The starting design is a 121-residue nanobody (VHH) modelled against a bacterial toxin, whose sequence here may cover only one domain. It sits across a strand, an adjoining loop and the C-terminal helix of the target, using mainly CDR2 and CDR3.

Target sequence: MEFEFDDAKSAANKIKHGISFDEAQAIWEDSAYLEIPAKTIDEPRNMIIGLIGNKHWSAVITYRDDRIRLISVRRSRIEEIELYESI

Starting design: QWQLVESGGGLVQAGGSLRLSCTASGFSISSYIMGWYRQTAGNEREWVALIFPVGTPMYADSVKGRFTISRDNAKNTVYLQMNSLKPEDTAVYYCTAGDRNSMRPGGKIYWGQGTPVTVSS

Modelled complex:
């Protein structure tokens, strides 16, 4: 699984949300992570909801061939946690 | 053998309503994320709505407030109530079934045959 991202956006995400895009890759180590469609503006986007430790994180991504492009990452909202837990 | 069979499509005037149905055979929908996608000519299939096993729905912004997804596990059927239809809603509508792994790389979404909907102005 290969990731890509803008370094400056990763650093800004760390300041704003407390997680860099390098650190956020650990979401995919959660064997129960949930992928759902997200808002499509210019290109298709998905949301990944998963655990790092005991905290739920939500990542917005798009796929470029076989690479995962990280766009933003934040703590999961209550409704996102409910979806994750519902299955 | 798994089957998803859609029905209820047709021709309707703008502002009208249609109710799509999708009946599953060969498996119980009760533990699956059920959904609807649509495809206009020359475009990729786009997500319309999903409904989780516990009944929680999700909607694309373009249909939110106009479309309602529901499930009846006893009838093994999922519905899409489409109100306030617009010409932009013209598409072939596909029922889907998936689980936690279906949206992952290499995962499998099960697709119905599709039911065409035409909204005339």
């Amino acid at each position: 699984m290969e990731f890509e991202f803008d370094d400056a956006k990763s650093a800004a995400n760390k300041i704003k949300h407390g997680i860099s895009f390098d650190e956020a890759q650990a979401i995919w180590e959660d064997s129960a992570y949930l992928e759902i469609p997200a808002k499509t503006i210019d290109e298709p986007r998905n949301m990944i909801i998963g655990l790092i430790g005991n905290k739920h994180w939500s990542a917005v991504i798009t796929y470029r061939d076989d690479r995962i492009r990280l766009i933003s990452v934040r703590r999961s909202r209550i409704e996102e946690i409910e979806l994750y837990e519902s299955i | 053998q798994w089957q998803l069979v859609e029905s209820g499509g047709g021709l309707v005037q703008a502002g009208g309503s249609l109710r799509l149905s999708c009946t599953a055979s060969g498996f119980s929908i009760s533990s699956y994320i059920m959904g609807w996608y649509r495809q206009t000519a020359g475009n990729e299939r786009e997500w319309v709505a999903l409904i989780f096993p516990v009944g929680t729905p999700m909607y694309a912004d373009s249909v939110k407030g106009r479309f309602t997804i529901s499930r009846d596990n006893a009838k093994n059927t999922v519905y899409l109530q489409m109100n306030s239809l617009k010409p932009e809603d013209t598409a072939v509508y596909y029922c889907t079934a998936g689980d936690r792994n279906s949206m992952r790389p290499g995962g499998k979404i099960y697709w119905g045959q599709g039911t065409p909907v035409t909204v005339s102005s």

Residues are numbered sequentially along each chain, not by an antibody scheme. Binder Phe52, Thr56 and Met58 cover a hydrophobic patch formed by target Leu34, Ile36 and Leu83, while binder Trp47, Leu50 and Met103 surround target Pro37. Binder Ile33 and Pro53 meet the target's terminal Ile87, and binder Arg100 and Arg104 hydrogen-bond to the target backbone. All structures and binding effects are model predictions, and experiments might show otherwise.

In round 1, Asn101→Phe is predicted to improve binding, and the variant becomes the parent, the running best on which further mutations are made and judged. This CDR3 asparagine has no steady target contact, and the phenylalanine only grazes target Ser31, so the contacts do little to explain the gain.

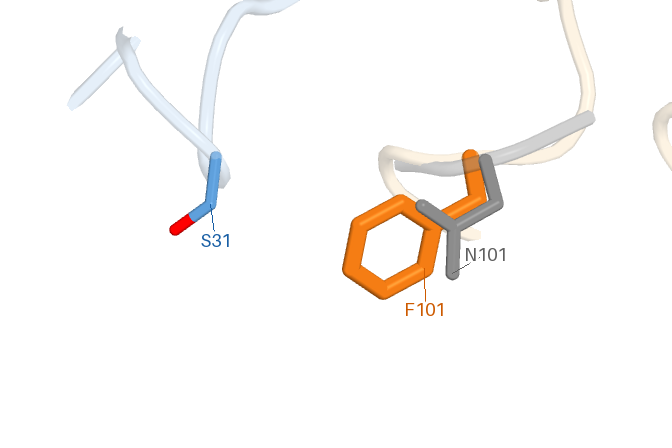
Asn101→Phe beside target Ser31, with the old side chain in gray, the new one in orange and the target in blue. Each close-up shows one of several predicted models, with close polar atoms joined by dashes; some don't hold up in repeat predictions, and the text doesn't count them.

Round 2 tests Phe52→Tyr in CDR2, and computed binding goes down. The phenylalanine rests against target Leu34 and Leu83, whereas the tyrosine keeps only Leu83. The added hydroxyl probably suits this nonpolar patch poorly, and Phe52 stays.

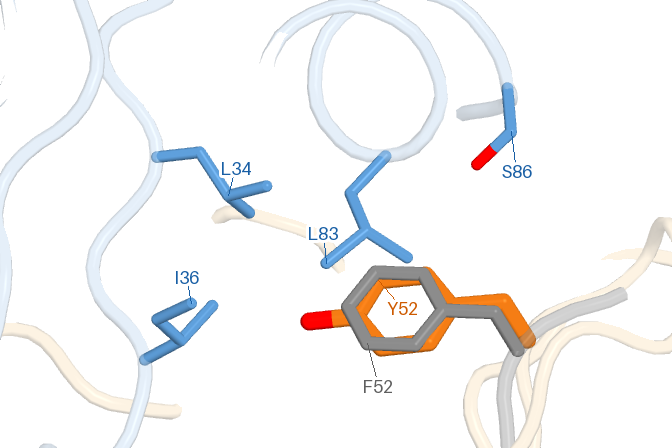
Phe52→Tyr with target Leu34, Ile36, Leu83 and Ser86.

With Met103→Phe in round 3, the modelled interface improves. The CDR3 methionine touches target Glu35 and Pro37, and the phenylalanine only Pro37. A rigid aromatic ring may fit the proline better than a flexible chain does. The parent now carries Phe101 and Phe103.

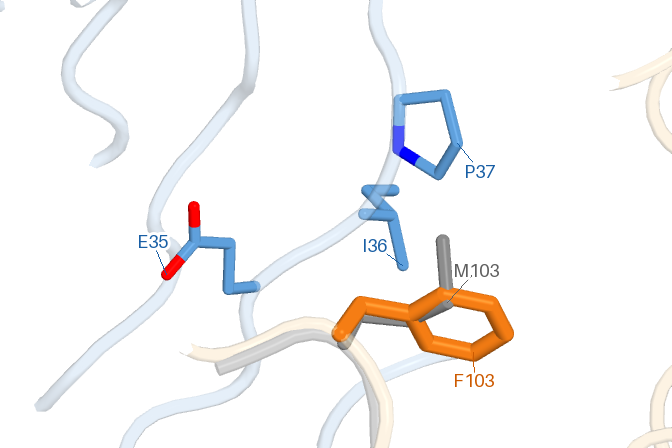
Met103→Phe with target Glu35, Ile36 and Pro37.

Round 4 combines Ser31→Leu/Arg100→Val/Pro105→Ile, and predicted binding is greatly reduced. In the parent, binder Arg100 hydrogen-bonds to the backbone of target Ala32, Tyr84 and Ile87, binder Pro105 lies against target Tyr63, and binder Ser31 brushes target Ile87. The variant cannot be placed reliably on the target. Valine cannot form the arginine's side-chain hydrogen bonds, although any of the three mutations may contribute.

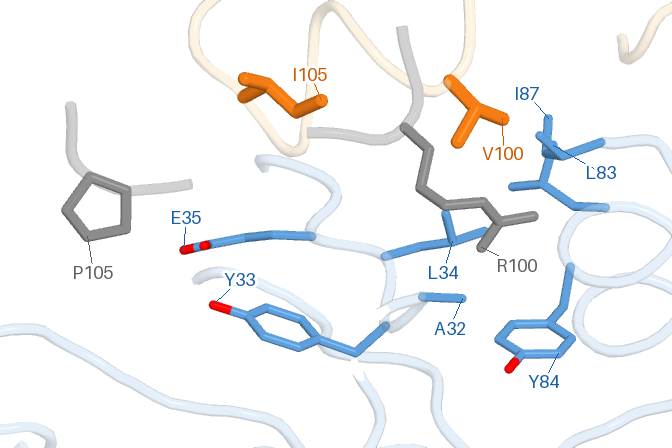
Arg100→Val/Pro105→Ile with target residues including Ala32, Tyr84 and Ile87.

Pro53→Ser, in round 5, is predicted to impair binding severely. The CDR2 proline sits against target Ile87, and with serine no dependable binding mode emerges. Proline may supply both a nonpolar surface and a restraint on the loop's shape.

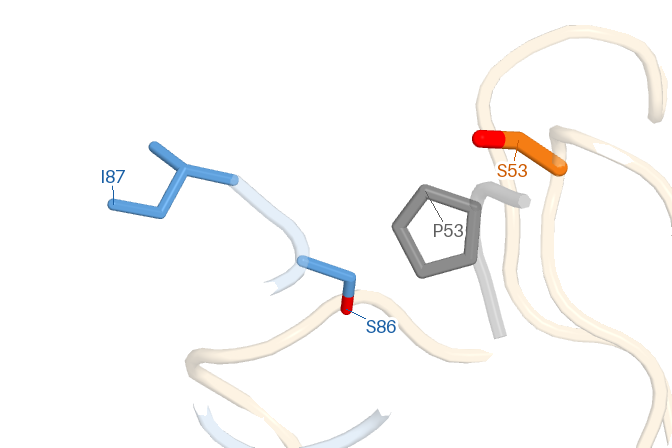
Pro53→Ser with target Ser86 and Ile87.

Round 6 introduces Arg100→Met/Phe103→Leu/Pro105→Met, and computed binding goes down sharply. The parent's residues provide the backbone hydrogen bonds and contacts with target Pro37 and Tyr63, while the variant's placement is uncertain. Hydrophobic character alone appears insufficient across these CDR3 positions, though their separate effects are unresolved.

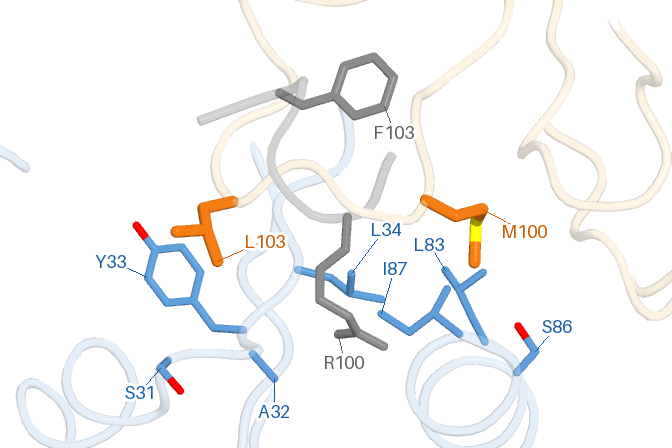
Arg100→Met/Phe103→Leu with target residues including Ala32, Tyr33, Leu34 and Ile87.

Round 7 applies Phe52→Tyr to the parent that now contains Phe103, and the modelled interface deteriorates markedly. The ring loses target Leu34 and Ile36, keeps Leu83 and picks up Ile87. As in round 2, the hydroxyl seems to disfavor contact with the strand side of the patch.

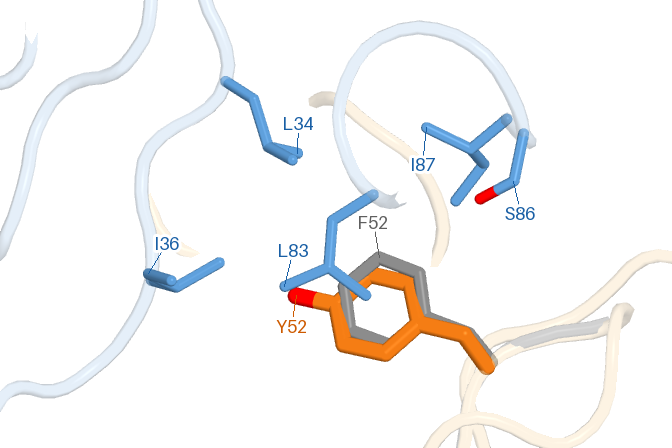
Phe52→Tyr with target Leu34, Ile36, Leu83 and Ile87.

In round 8, Phe52→Tyr/Phe101→Tyr/Arg104→Gly leaves predicted binding much reduced. Binder Arg104 lies along target Tyr33 and hydrogen-bonds to the backbone of target Ser31 and Tyr33, whereas glycine merely skims target Glu35 and Tyr63. Binder Tyr52 trades target Ile36 for Ile87. New hydrogen bonds from binder Tyr101, Arg100 and Phe103 to target Ser31, Glu35 and Asn46, respectively, apparently fail to compensate.

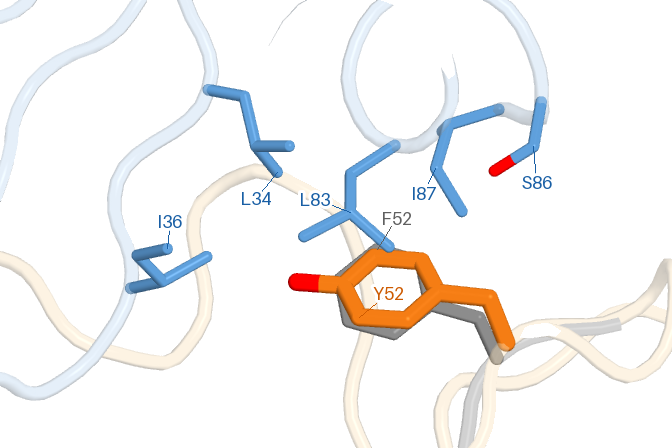
Phe52→Tyr with target Leu34, Ile36, Leu83, Ser86 and Ile87.

Round 9 tests Pro53→Trp, and computed binding goes far down. The proline's contact with target Ile87 gives way to a complex with no reliable arrangement. Since both a small polar residue and a large aromatic one fare badly, the position probably depends on proline's compact shape or backbone restraint.

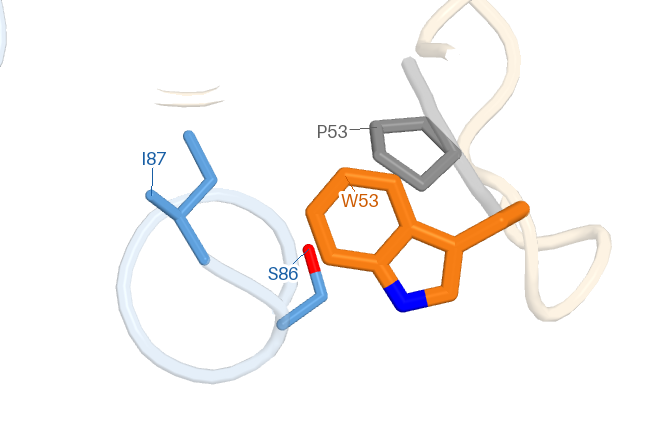
Pro53→Trp with target Ser86 and Ile87.

Leu50→Asp/Arg104→Gly/Pro105→Ser, in round 10, is predicted to impair binding heavily. Aspartate and serine give up the contacts with target Pro37 and Tyr63, glycine removes the arginine's hydrogen bonds, and binder Asp61 leaves target Lys39. Some contacts form elsewhere, including binder Met58 with target Pro37 and binder Phe101 with target Tyr33. A charge beside the target proline is plausibly costly, but its effect is not isolated.

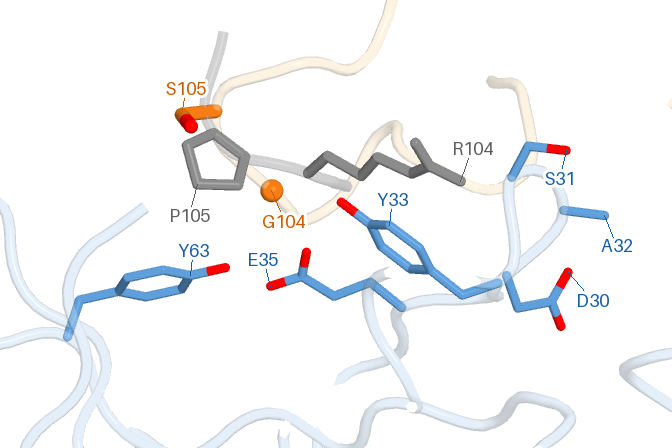
Arg104→Gly/Pro105→Ser with target residues including Ser31, Tyr33, Glu35 and Tyr63.

With Phe52→Tyr/Phe101→Leu/Arg104→Lys in round 11, the modelled interface deteriorates substantially. The tyrosine retains only target Leu83, and the leucine meets target Tyr33. The lysine hydrogen-bonds to Tyr33 but lacks arginine's stacking against it and the bond to target Ser31. Binder Arg100 loses its bond to target Tyr84 while gaining one to Glu35. Charge alone may be insufficient at position 104, although Tyr52 by itself could account for the decline.

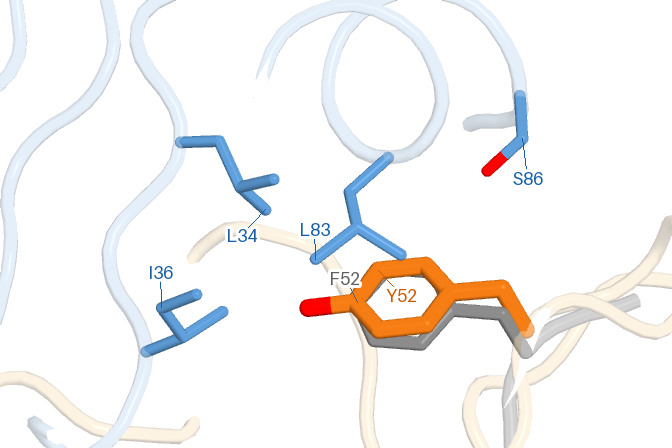
Phe52→Tyr with target Leu34, Ile36, Leu83 and Ser86.

Round 12 makes the single mutation Arg100→Tyr, and predicted binding is strongly reduced. The arginine bridges the target's Ala32 loop and its C-terminal end through backbone hydrogen bonds. The variant has no trustworthy placement, probably because one hydroxyl on a rigid ring cannot reproduce that bridge.

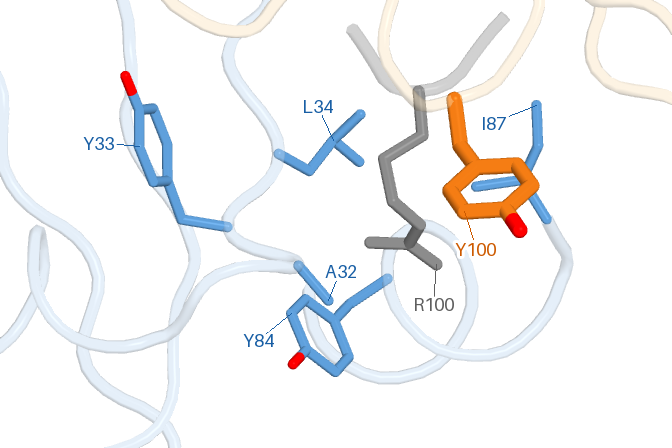
Arg100→Tyr laid onto the parent's pose, with target Ala32, Tyr33, Leu34, Tyr84 and Ile87.

For Arg100→Lys in round 13, computed binding goes down steeply. The positive charge remains, yet the binding mode again becomes uncertain. This suggests that reaching target Ala32, Tyr84 and Ile87 together requires arginine's broad, planar guanidinium group, which donates hydrogen bonds from several nitrogens.

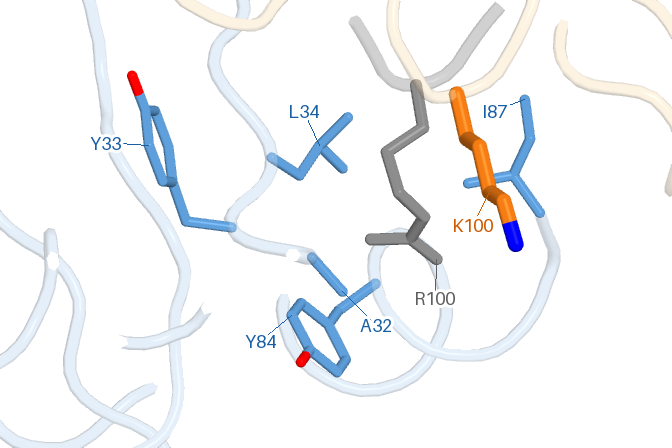
Arg100→Lys laid onto the parent's pose, with target Ala32, Tyr33, Leu34, Tyr84 and Ile87.

Round 14 places Ser31→Lys in the binder's CDR1, and predicted binding is essentially unchanged. Either side chain makes only glancing contact with target Ile87, consistent with a position at the rim of the interface. The parent keeps its serine.

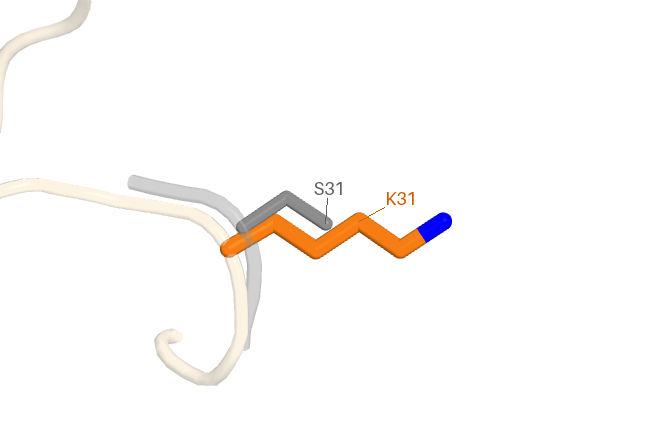
Binder Ser31→Lys, with no target residue near enough to be drawn.

In round 15, Phe52→Met/Arg100→Phe/Arg104→Tyr is predicted to impair binding greatly. It replaces the ring on the hydrophobic patch and both arginines that hold the target backbone, and no convincing complex results. Given rounds 12 and 13, losing Arg100 may be explanation enough.

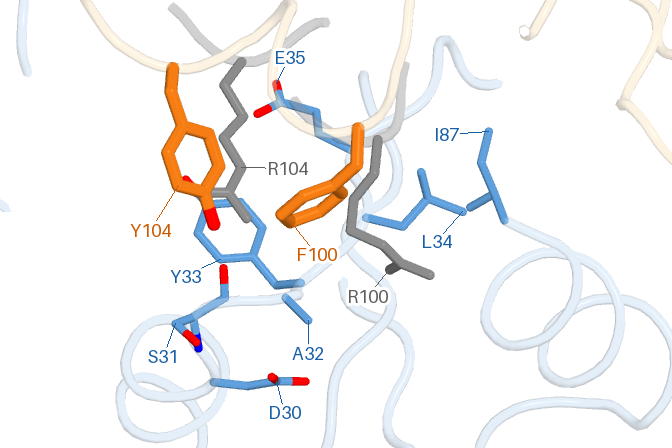
Arg100→Phe/Arg104→Tyr laid onto the parent's pose, with target residues including Ser31, Ala32, Tyr33 and Ile87.

Round 16 combines Thr56→Ile/Met58→Leu/Gly98→Ala, and computed binding goes up. In CDR2, Ile56 keeps target Leu83 and adds Glu82, while Leu58 keeps target Ile36 and adds Leu83. Position 98 in CDR3 has no steady target contact before or after. Elsewhere, binder Trp47 gains target Thr40 and binder Phe103 gains target Glu35, while binder Asp61 loses target Lys39. Fuller nonpolar coverage of Leu83 is a plausible cause, but no single mutation can be credited. All three pass into the parent.

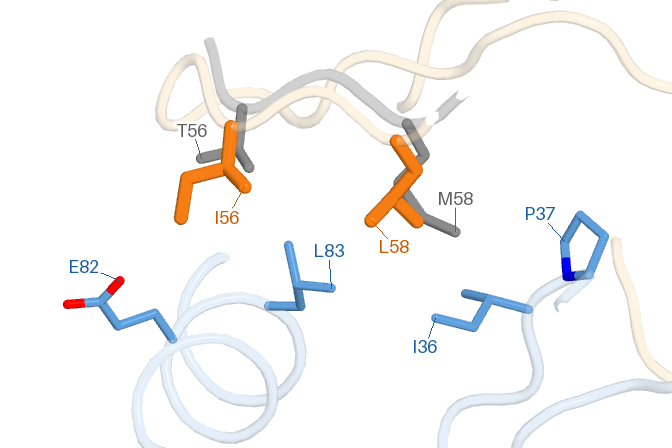
Thr56→Ile/Met58→Leu with target Ile36, Pro37, Glu82 and Leu83.

With Ile33→Arg/Phe101→Tyr/Arg104→Ser in round 17, the modelled interface deteriorates severely. The mutations put a charge where binder Ile33 meets target Ile87 and remove the arginine that holds target Ser31 and Tyr33. Either could matter, but the variant's placement is too uncertain to assign new contacts.

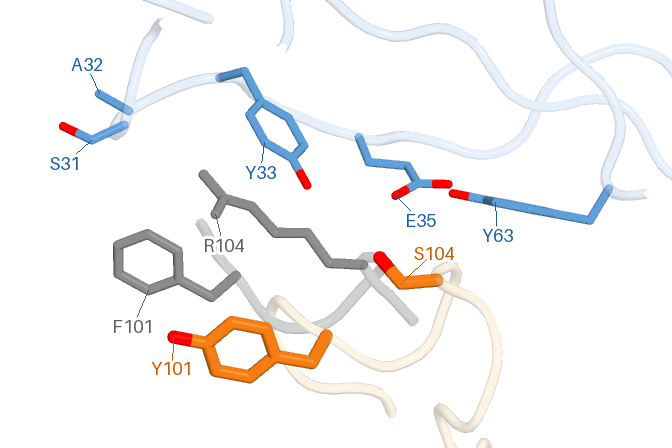
Phe101→Tyr/Arg104→Ser with target Ser31, Ala32, Tyr33, Glu35 and Tyr63.

Round 18 tests Ile33→Glu in CDR1, and predicted binding is greatly reduced. Both side chains lie against target Ile87, so the contacts alone do not explain the loss. A likely cost is stripping water from a carboxylate beside a nonpolar side chain.

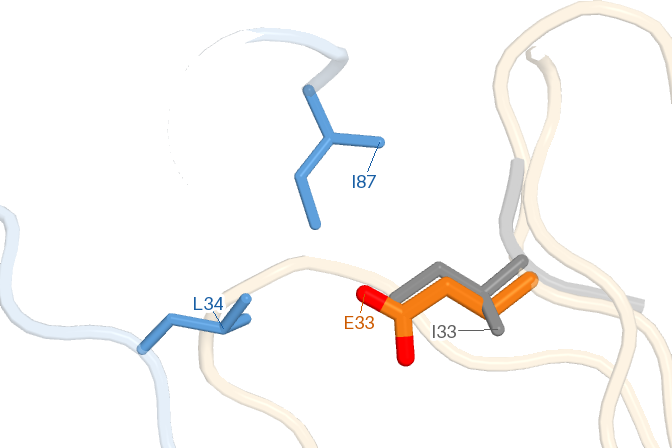
Ile33→Glu with target Leu34 and Ile87.

In round 19, Phe52→Ile/Leu58→Tyr/Phe103→Tyr sends computed binding far down. Binder Ile52 loses target Leu34 and Ile36, and binder Tyr58 leaves target Ile36 and Leu83 to graze Glu79 and Glu80. Contacts with target Thr40, Glu82 and Ser86 also disappear. Binder Tyr103 keeps target Glu35, Ile36 and Pro37, so poorer coverage of the hydrophobic patch by CDR2 is the likelier cause.

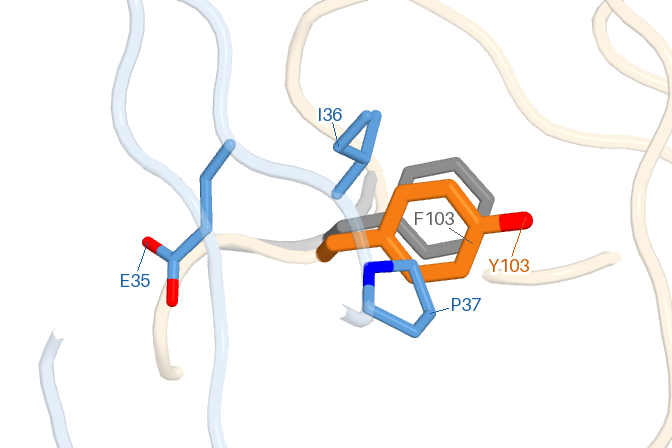
Phe103→Tyr with target Glu35, Ile36 and Pro37.

The best design of the series is the round 16 variant, which carries Thr56→Ile/Met58→Leu/Gly98→Ala/Asn101→Phe/Met103→Phe. Its predicted binding is greatly improved over the start, and its interface is modelled with confidence.

Final design: QWQLVESGGGLVQAGGSLRLSCTASGFSISSYIMGWYRQTAGNEREWVALIFPVGIPLYADSVKGRFTISRDNAKNTVYLQMNSLKPEDTAVYYCTAADRFSFRPGGKIYWGQGTPVTVSS

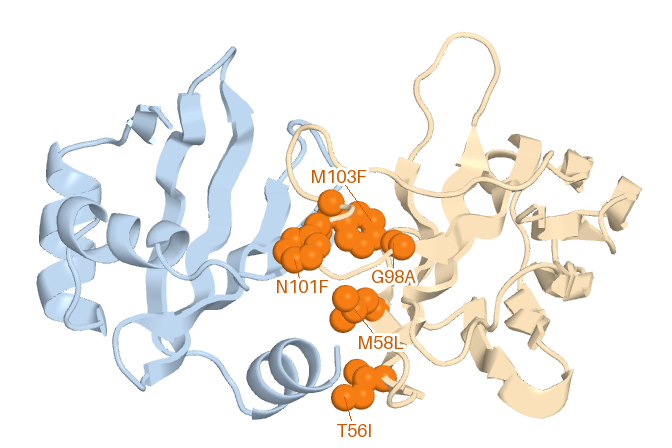
The whole final complex, with the target in pale blue, the binder in pale orange and the side chains that differ from the start as orange spheres.

Against this target, the predictions favor a binder that pairs backbone recognition with close nonpolar packing. Arginine at binder position 100 bridges target Ala32, Tyr84 and Ile87, and even lysine does not substitute. Binder Arg104 on target Ser31 and Tyr33, and binder Pro105 on target Tyr63, also appear worth keeping, although they are changed only in combinations. The patch of target Leu34, Ile36 and Leu83 favors phenylalanine at binder position 52, with branched aliphatic residues at 56 and 58 supported as part of a group. Target Pro37 is best covered by binder Phe103 alongside Trp47 and Leu50, and target Ile87 by binder Ile33 and Pro53. Phenylalanine is preferred to asparagine at binder position 101 for unclear reasons, and position 31 tolerates lysine. The predictions argue against replacing binder Arg100 or Pro53, adding a hydroxyl at position 52, or placing a charge at position 33.